# Fitting a nanobody to RsfS, one side chain at a time

How does a small protein grip a surface that is both greasy and polar? This site on the bacterial ribosomal silencing factor RsfS mixes aromatic rings and leucines with acidic side chains and exposed backbone. A binder has to cover the oily parts without leaving polar groups buried and unpaired.

The target sequence: MRRPSSLQADAQSLPRRNPAHPVSPQVVVDAIVHLLDARKAADIVTIPLAGKSALADFMVIASGSSHRQVTALAELTLKELSGLGIRRVSVEGLPQADWVLIDAGDVIVHIFRPEVRAFYNLEKLWMAPTLPENAPTAH

The starting binder, a 116-residue nanobody: EVKLVESGGGLVQPGGSLRLSCAASGSLSTFVLVGWYRQTPGKQRDLVADILFSRVREYGDSVKGRFTISRDNTKNTVYLQMNSLKPEDTAVYYCYGYGGRGGDYWGQGTQVTVSS

Computed backbone of the complex, before any changes:
């Protein structure tokens, strides 16, 4: 018996979670960072982008120790965003869970396996402004 | 092993348009960030526009509203549509790609000259 939850499915399909008030990007980030920390995500980094990039107001980057943990962190993040009334959320990278990208508009969340995170080193793009300028002659 | 090759530069009158193309010899999808920089003699390279994954990350302040960057992974090409060109847009335009530990890649550049 896997189905006592039809009531919960109906509640999730209703748009009653549409916000009456805008949720600030900082509130969204704080909720996501708290969730990721509570669920033992590693190396959580928040990069403020407001006023610097049209991409988002914040980027959050974290690691999960296994594909299962990356999947769980991603699913919990999606649930948190839904509970905050954020409607336009897209997800890429499931079910493989090497790298999950959650685009919530004003906040973008990346959840990586550590080896994939180290390969791409996204933090460096925002914290090392000389990287795109480095040497066309240095390959 | 991946090379970036720009094309589409040339001479254009003020107010005109050009479309730059940057073709990748390998898969463009290996770059998490792709974009365009420009350089005038005696100055450092300035960011014109870039795309992180599928979303525009940034446009330079002087080109916002006039230039549009796009990415077509099926053609392994990054485009820069340049409208309402001004003399100060005159520069060598370089394609740039970042693939993490795969490295950062620059094209050889294409000249854009905006002059009457």
């Amino acid at each position: 018996m896997r189905r006592p939850s039809s009531l919960q499915a109906d509640a999730q399909s209703l748009p009653r979670r549409n916000p009456a008030h805008p949720v600030s990007p900082q509130v969204v980030v704080d909720a996501i960072v708290h969730l990721l920390d509570a669920r033992k995500a590693a190396d959580i980094v928040t990069i403020p982008l407001a006023g610097k990039s049209a991409l988002a107001d914040f980027m959050v980057i974290a690691s999960g120790s296994s594909h299962r943990q990356v999947t769980a962190l991603a699913e919990l993040t999606l649930k948190e965003l839904s509970g905050l009334g954020i409607r336009r959320v897209s997800v890429e990278g499931l079910p493989q869970a090497d790298w999950v990208l959650i685009d919530a508009g004003d906040v973008i969340v990346h959840i990586f396996r550590p080896e994939v995170r180290a390969f791409y080193n996204l933090e460096k793009l925002w914290m090392a402004p000389t990287l795109p300028e480095n040497a066309p002659t240095a390959h | 092993e991946v090379k970036l090759v720009e094309s589409g530069g040339g001479l254009v009158q003020p107010g005109g348009s050009l479309r730059l193309s940057c073709a990748a010899s390998g898969s463009l999808s290996t770059f998490v960030l792709v974009g365009w920089y420009r350089q005038t003699p005696g100055k450092q390279r300035d960011l014109v526009a870039d795309i992180l994954f599928s979303r525009v990350r940034e446009y330079g302040d002087s080109v916002k509203g006039r230039f549009t960057i796009s990415r077509d992974n099926t053609k392994n090409t990054v485009y820069l549509q340049m409208n309402s060109l001004k003399p100060e847009d005159t520069a060598v335009y370089y394609c740039y790609g970042y693939g993490g530990r795969g490295g950062d890649y620059w094209g050889q550049g294409t000249q854009v000259t905006v002059s009457s």

Every structure and binding effect here is computed, and none is measured. Residues are numbered sequentially along each chain, not by an antibody scheme, and each mutant is built from and compared with the best design so far.

## Asparagine in place of Gly100

Would asparagine in place of Gly100 help or hurt the interaction? It is predicted to hurt badly. This CDR3 glycine only grazes the target's Phe119 and Tyr120, yet the mutant has no reliable docking. The loop may need glycine's small size or backbone freedom.

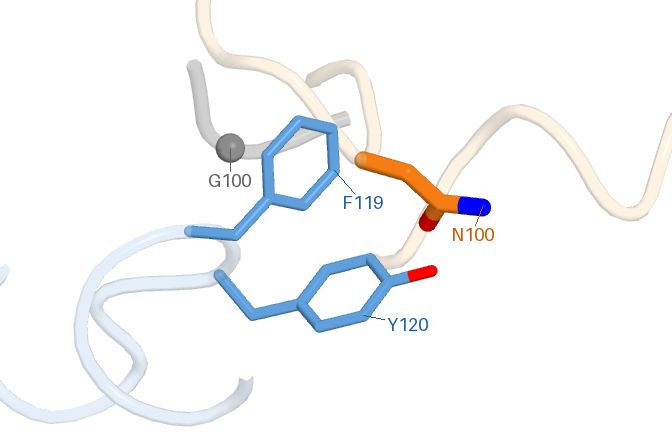
Asparagine in place of Gly100 near Phe119 and Tyr120, with the old side chain gray, the new one orange and target residues blue. In every panel, a dashed line is a polar contact in that particular model; only those that persist from model to model count as bonds in the text.

## Valine in place of Tyr96

Would valine in place of Tyr96 mature affinity? No, predicted affinity erodes sharply. The tyrosine, at the base of CDR3, rests against the target's Pro132, a natural partner for an aromatic ring. With the shorter valine, no dependable complex emerges.

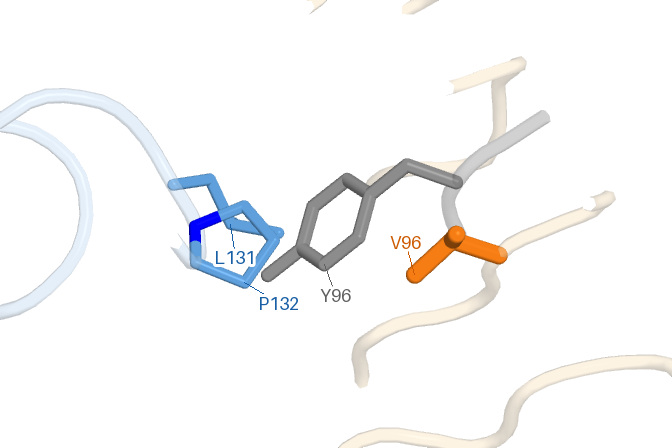
Valine in place of Tyr96, with the target's Leu131 and Pro132.

## Phenylalanine in place of Ser29

Does phenylalanine in place of Ser29 make a weaker binder? No, a stronger one, by prediction. The CDR1 serine has no lasting contact, whereas the new ring meets the target's Phe119, plausibly burying oily surface on both. The binder shifts and its Arg57 leaves the target's Leu55. This mutant becomes the best design so far.

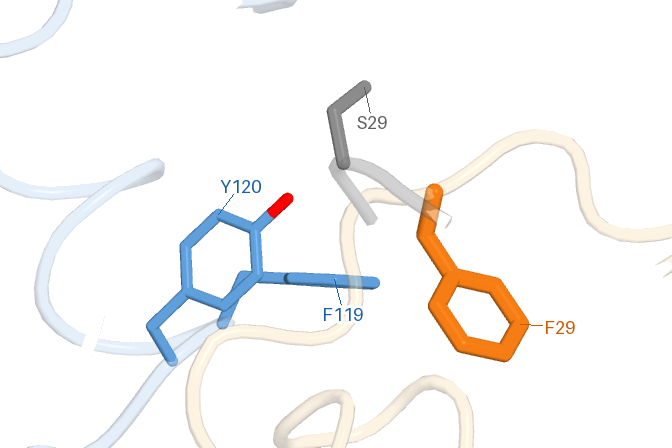
Phenylalanine in place of Ser29, with the target's Phe119 and Tyr120.

## Glycine in place of Tyr96

What's the verdict on glycine in place of Tyr96? Very unfavourable, with much weaker predicted binding. In the current pose the tyrosine has no stable hold on the target, so contacts don't explain why the docking becomes uncertain. Given the valine result, the ring may support the nanobody's own structure.

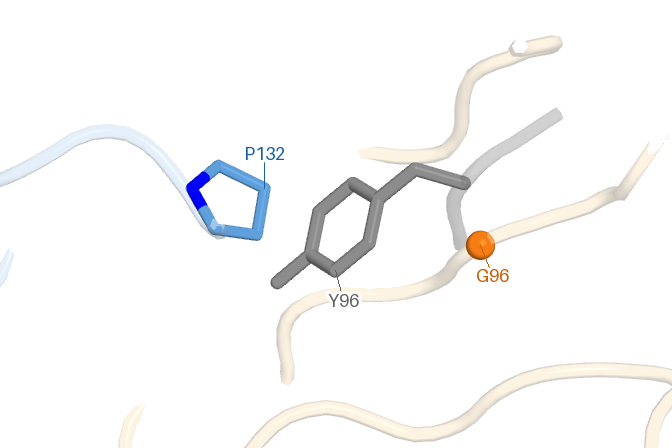
Glycine in place of Tyr96, with the target's Pro132.

## Glutamine in place of Phe29

How does binding fare with glutamine in place of Phe29? It is predicted to be impaired. The polar amide gives up the contact with the target's Phe119. As the pose moves, the binder's Phe53 and Ser54 reach the target's Glu92, but Phe53 loses His110, and both it and the binder's Val32 lose Leu122.

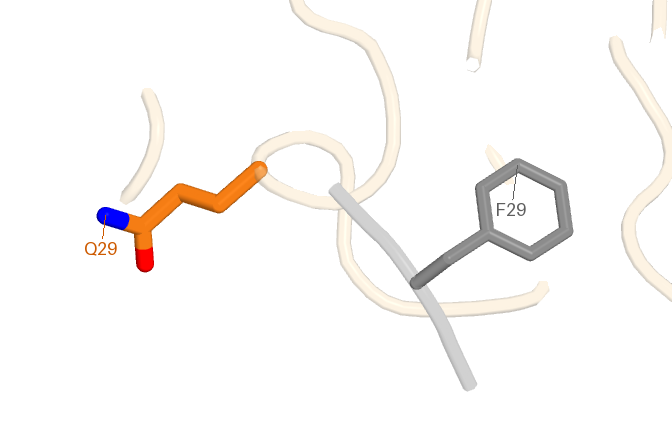
Glutamine in place of Phe29, with no target residue close enough to draw.

## Leucine in place of Phe29

Would the nanobody bind better or worse with leucine in place of Phe29? Worse, the prediction says. Leucine misses the target's Phe119 and only brushes Tyr120. The binder again moves, gaining the Ser54 hydrogen bond to the target's Glu92 while Phe53 loses the target's His110 and Leu122. Greasiness alone seems insufficient, so the ring's reach or flat face probably matters.

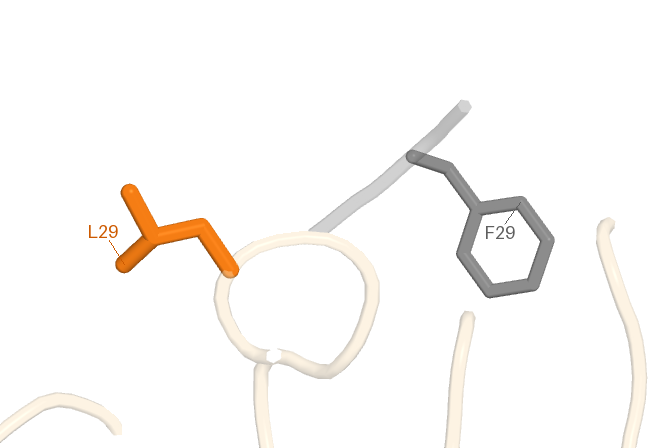
Leucine in place of Phe29, with no target residue near enough to show.

## Lysine in place of Gly99

Would lysine in place of Gly99 help or hurt? It is expected to hurt. This CDR3 glycine skims the target's Phe119 and Tyr120, and the mutant cannot be placed with confidence. A long, charged side chain may be hard to accommodate there.

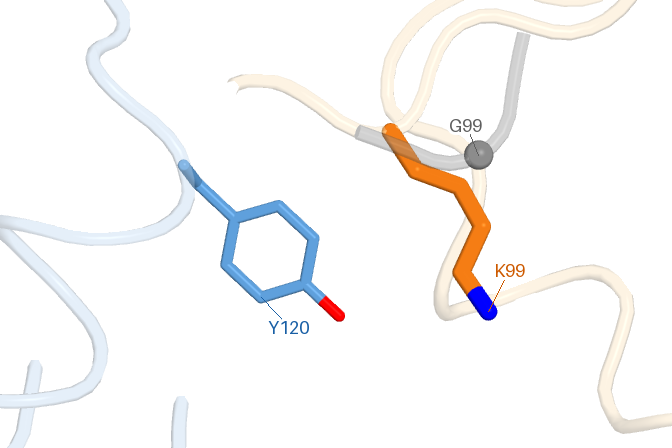
Lysine in place of Gly99, with the target's Tyr120.

## Arginine in place of Tyr98

Is arginine in place of Tyr98 an affinity-maturing change? No, computed affinity falls steeply. The CDR3 tyrosine hydrogen-bonds to the backbone of the target's Tyr120 and leans on Leu125. Arginine leaves the docking unresolved, perhaps because a flexible, charged chain cannot do both jobs.

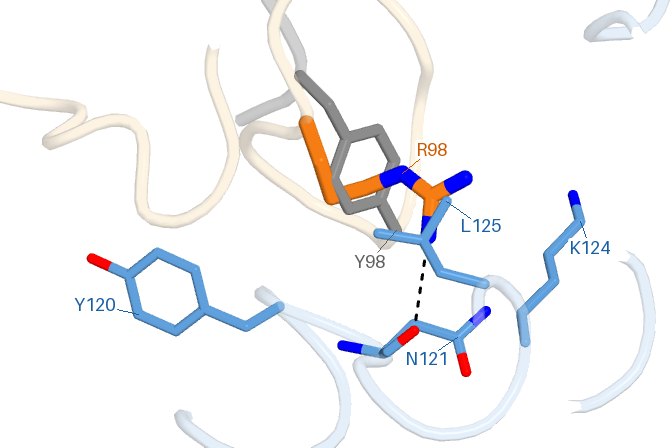
Arginine in place of Tyr98, with the target's Tyr120, Asn121, Lys124 and Leu125.

## Proline in place of Gly102

Does proline in place of Gly102 weaken the binder? Yes, greatly, according to the prediction. The glycine makes only glancing contact with the target's Phe119, and the mutant finds no convincing pose. Proline restricts the backbone and removes its amide hydrogen, either of which could upset CDR3.

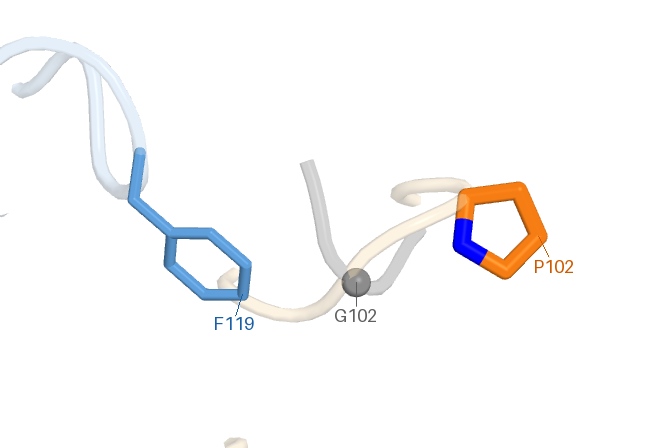
Proline in place of Gly102, with the target's Phe119.

## Glycine in place of Arg55

What's the verdict on glycine in place of Arg55? Strongly unfavourable for predicted binding. This CDR2 arginine forms a salt bridge with the target's Asp103, lies against Leu55 and hydrogen-bonds to that leucine's backbone. Glycine offers neither charge nor reach, which likely explains why no trustworthy complex results.

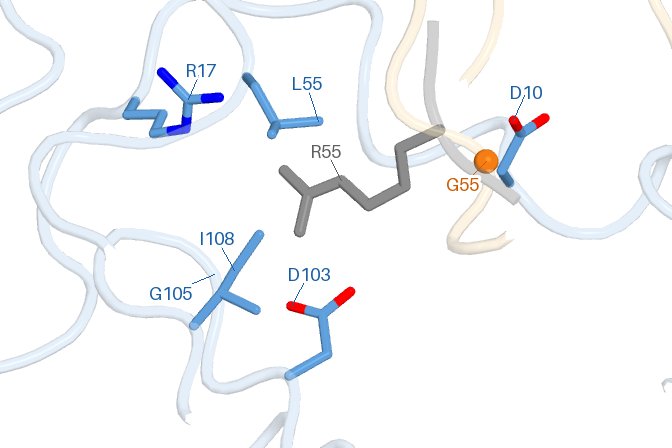
Glycine in place of Arg55, with target residues including Leu55, Asp103 and Gly105.

## Methionine in place of Phe53

What does methionine in place of Phe53 do to binding? It improves it, by prediction. The CDR2 phenylalanine touches the target's Trp99, Leu101, His110 and Leu122, while methionine keeps only Trp99 and Leu101. Lost contacts don't explain a gain, though a flexible chain may fit this hydrophobic patch more comfortably. The mutation is carried forward.

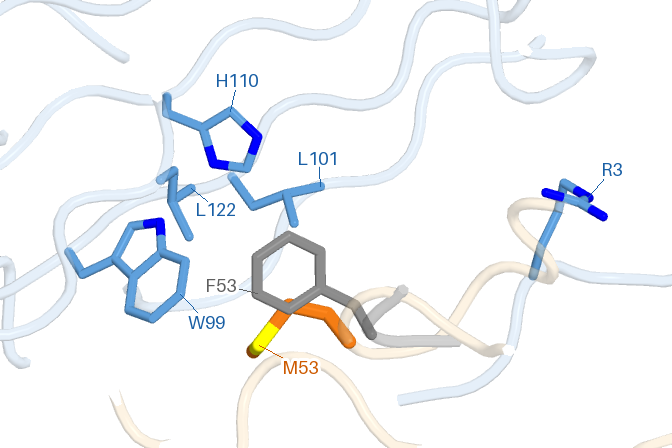
Methionine in place of Phe53, with target residues including Trp99, Leu101, His110 and Leu122.

## Tryptophan in place of Leu33

Is binding better or worse with tryptophan in place of Leu33? Much worse, in the model. The CDR1 leucine sits against the target's Leu125, a simple pairing of oily side chains. Tryptophan may be too bulky for the space, and the mutant has no credible docking.

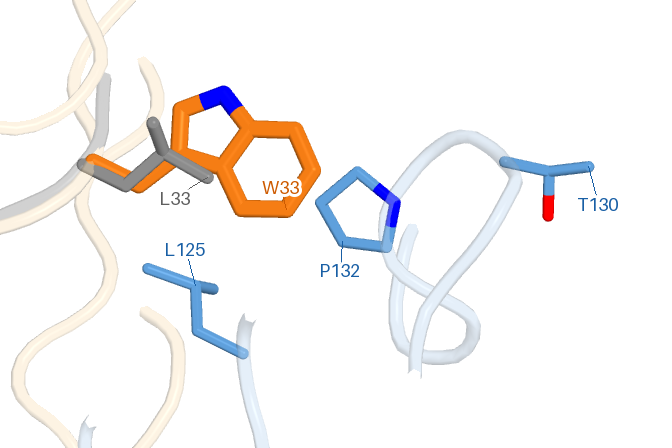
Tryptophan in place of Leu33, with the target's Leu125, Thr130 and Pro132.

## Tyrosine in place of Gly100

Would tyrosine in place of Gly100 help or hurt? It should hurt severely, the prediction says. Glycine's light touch on the target's Phe119 and Tyr120 gives way to an uncertain pose. Since asparagine fares similarly, the trouble may be having a side chain here at all.

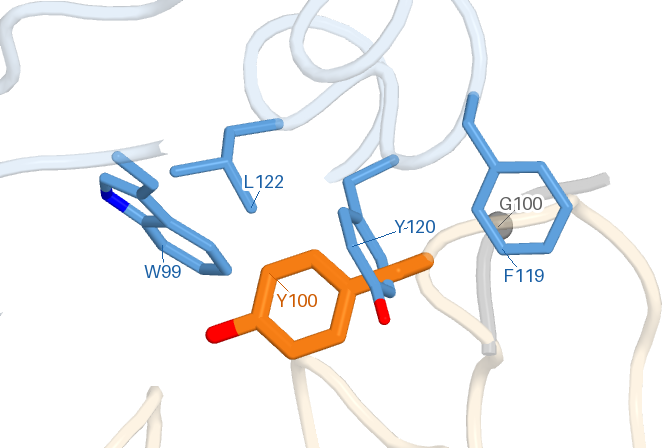
Tyrosine in place of Gly100, with the target's Trp99, Phe119, Tyr120 and Leu122.

## Serine in place of Gly99

Would serine in place of Gly99 mature affinity? No, it erodes predicted affinity. Serine grazes the target's Phe119 and Tyr120 just as glycine does, but the binder's Thr30 loses its backbone hydrogen bond to Tyr120, and its Val32 leaves the target's Leu122. With lysine also unfavourable, even a small addition seems to disturb the fit.

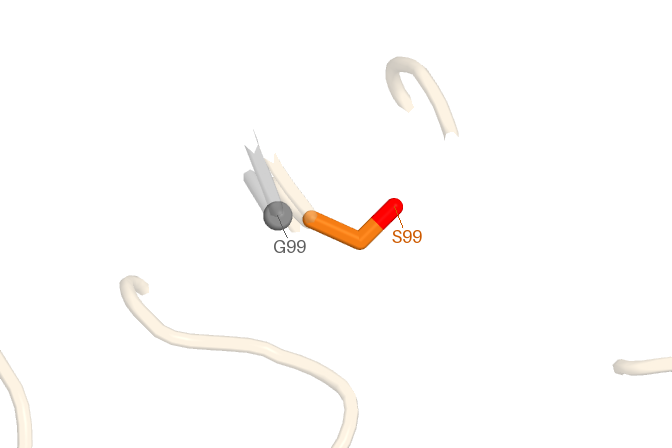
Serine in place of Gly99, with no target residue within drawing range.

## Tyrosine in place of Leu52

Does tyrosine in place of Leu52 make a weaker binder? No, it is predicted to make a far stronger one. The CDR2 leucine touches only the target's Trp126. Tyrosine contacts Leu55, Met59, His110 and Trp126 and hydrogen-bonds to the last two, so a ring with a polar tip appears well matched to this mixed patch.

The pose also adjusts. The binder's Phe29 reaches the target's Tyr120, and its Gly102 pairs backbone to backbone with Phe119. The binder's Arg57 regains the target's Leu55 but loses backbone-mediated hydrogen bonds with Ser53 and Leu125, while Arg55 stops pressing against Asp103. This is now the best design so far.

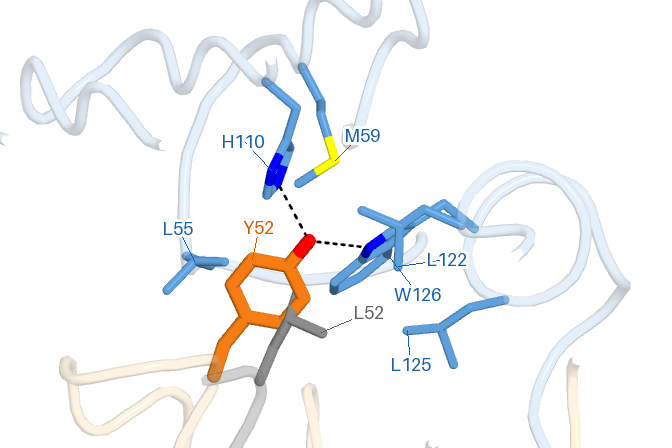
Tyrosine in place of Leu52, with target residues including Leu55, Met59, His110 and Trp126.

## Glutamine in place of Gly102

What's the verdict on glutamine in place of Gly102? Unfavourable, with weaker modelled binding. Glycine's backbone now hydrogen-bonds to the target's Phe119 and Lys124. Glutamine merely rests on Phe119, and the binder's Tyr98 loses its bond to the target's Tyr120. The shifted pose adds contacts with the target's Pro132 and Pro136, which apparently don't compensate.

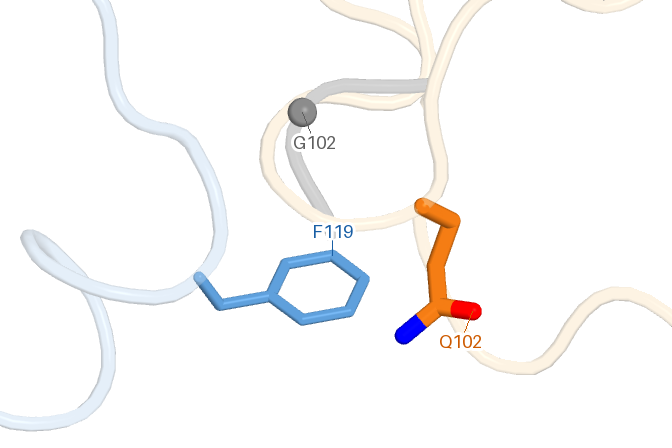
Glutamine in place of Gly102, with the target's Phe119.

## Threonine in place of Arg101

How does binding respond to threonine in place of Arg101? It is heavily impaired, by prediction. Like arginine, threonine touches the target's Phe119 and bonds to its backbone. But the pose moves and neighbouring Gly102 loses its bonds to the target's Phe119 and Lys124, despite gains at Asp103, Pro132 and Asn134. The branched side chain may reshape CDR3.

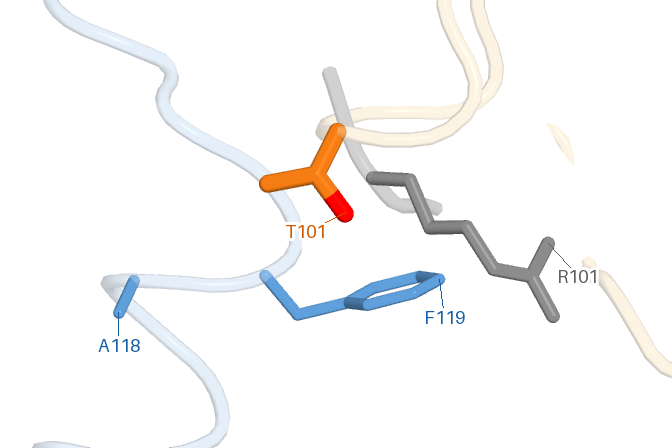
Threonine in place of Arg101, with the target's Ala118 and Phe119.

## Tyrosine in place of Thr30

Would the nanobody bind better or worse with tyrosine in place of Thr30? Worse, as computed. This CDR1 position keeps its backbone hydrogen bond to the target's Tyr120 and gains contact with Phe119. However, the binder shifts: its Phe29 loses both of those target rings and its Leu33 loses Leu125, though Arg55 settles against the target's Asp103. The new ring seems to compete with Phe29.

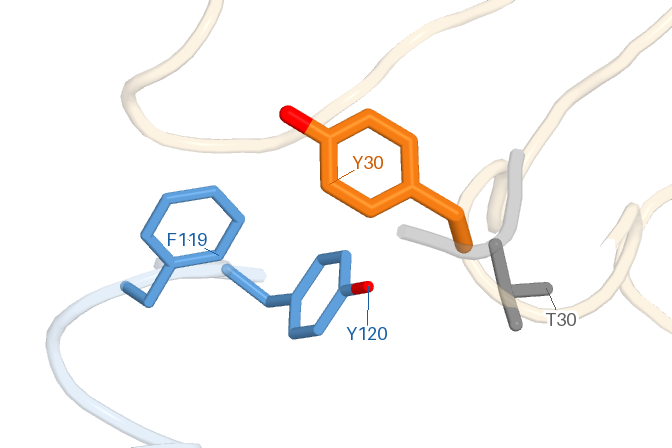
Tyrosine in place of Thr30, with the target's Phe119 and Tyr120.

## What RsfS wants from a binder

The best design overall carries phenylalanine in place of Ser29, tyrosine in place of Leu52 and methionine in place of Phe53. It is predicted to bind far better than the starting nanobody, with a confidently modelled interface.

Its sequence: EVKLVESGGGLVQPGGSLRLSCAASGSLFTFVLVGWYRQTPGKQRDLVADIYMSRVREYGDSVKGRFTISRDNTKNTVYLQMNSLKPEDTAVYYCYGYGGRGGDYWGQGTQVTVSS

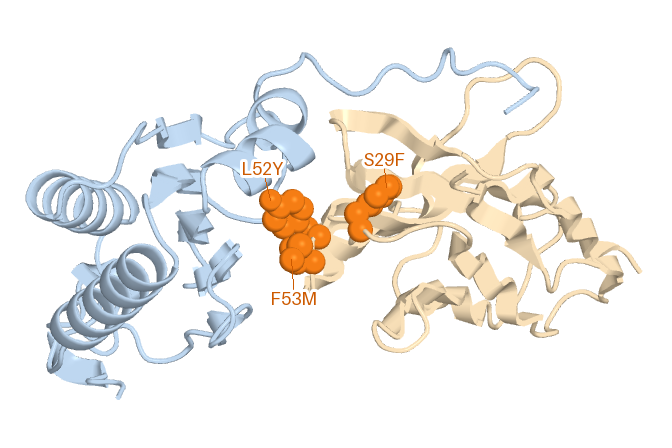
The final complex, with the target pale blue, the binder pale orange and the changed side chains as orange spheres.

The predictions favor an aromatic ring at binder position 29, against the target's Phe119 and Tyr120, with Thr30 left beside it. In CDR2 they favor tyrosine at 52 to bond with the target's His110 and Trp126, flexible methionine at 53 over Trp99 and Leu101, and arginine at 55 to pair with Asp103. The binder's Leu33 and Tyr98 cover the target's Leu125, with Tyr98 also bonding to the backbone of Tyr120 and Asn121.

In CDR3, the predictions favor keeping Tyr96, Arg101 and the glycines at 99, 100 and 102, where backbone shape seems to count for more than added surface. They argue against side chains at those glycines, extra bulk at 30 or 33, and trading CDR3's hydrogen bonds with the target's Phe119 and Lys124 for contacts around its Pro132.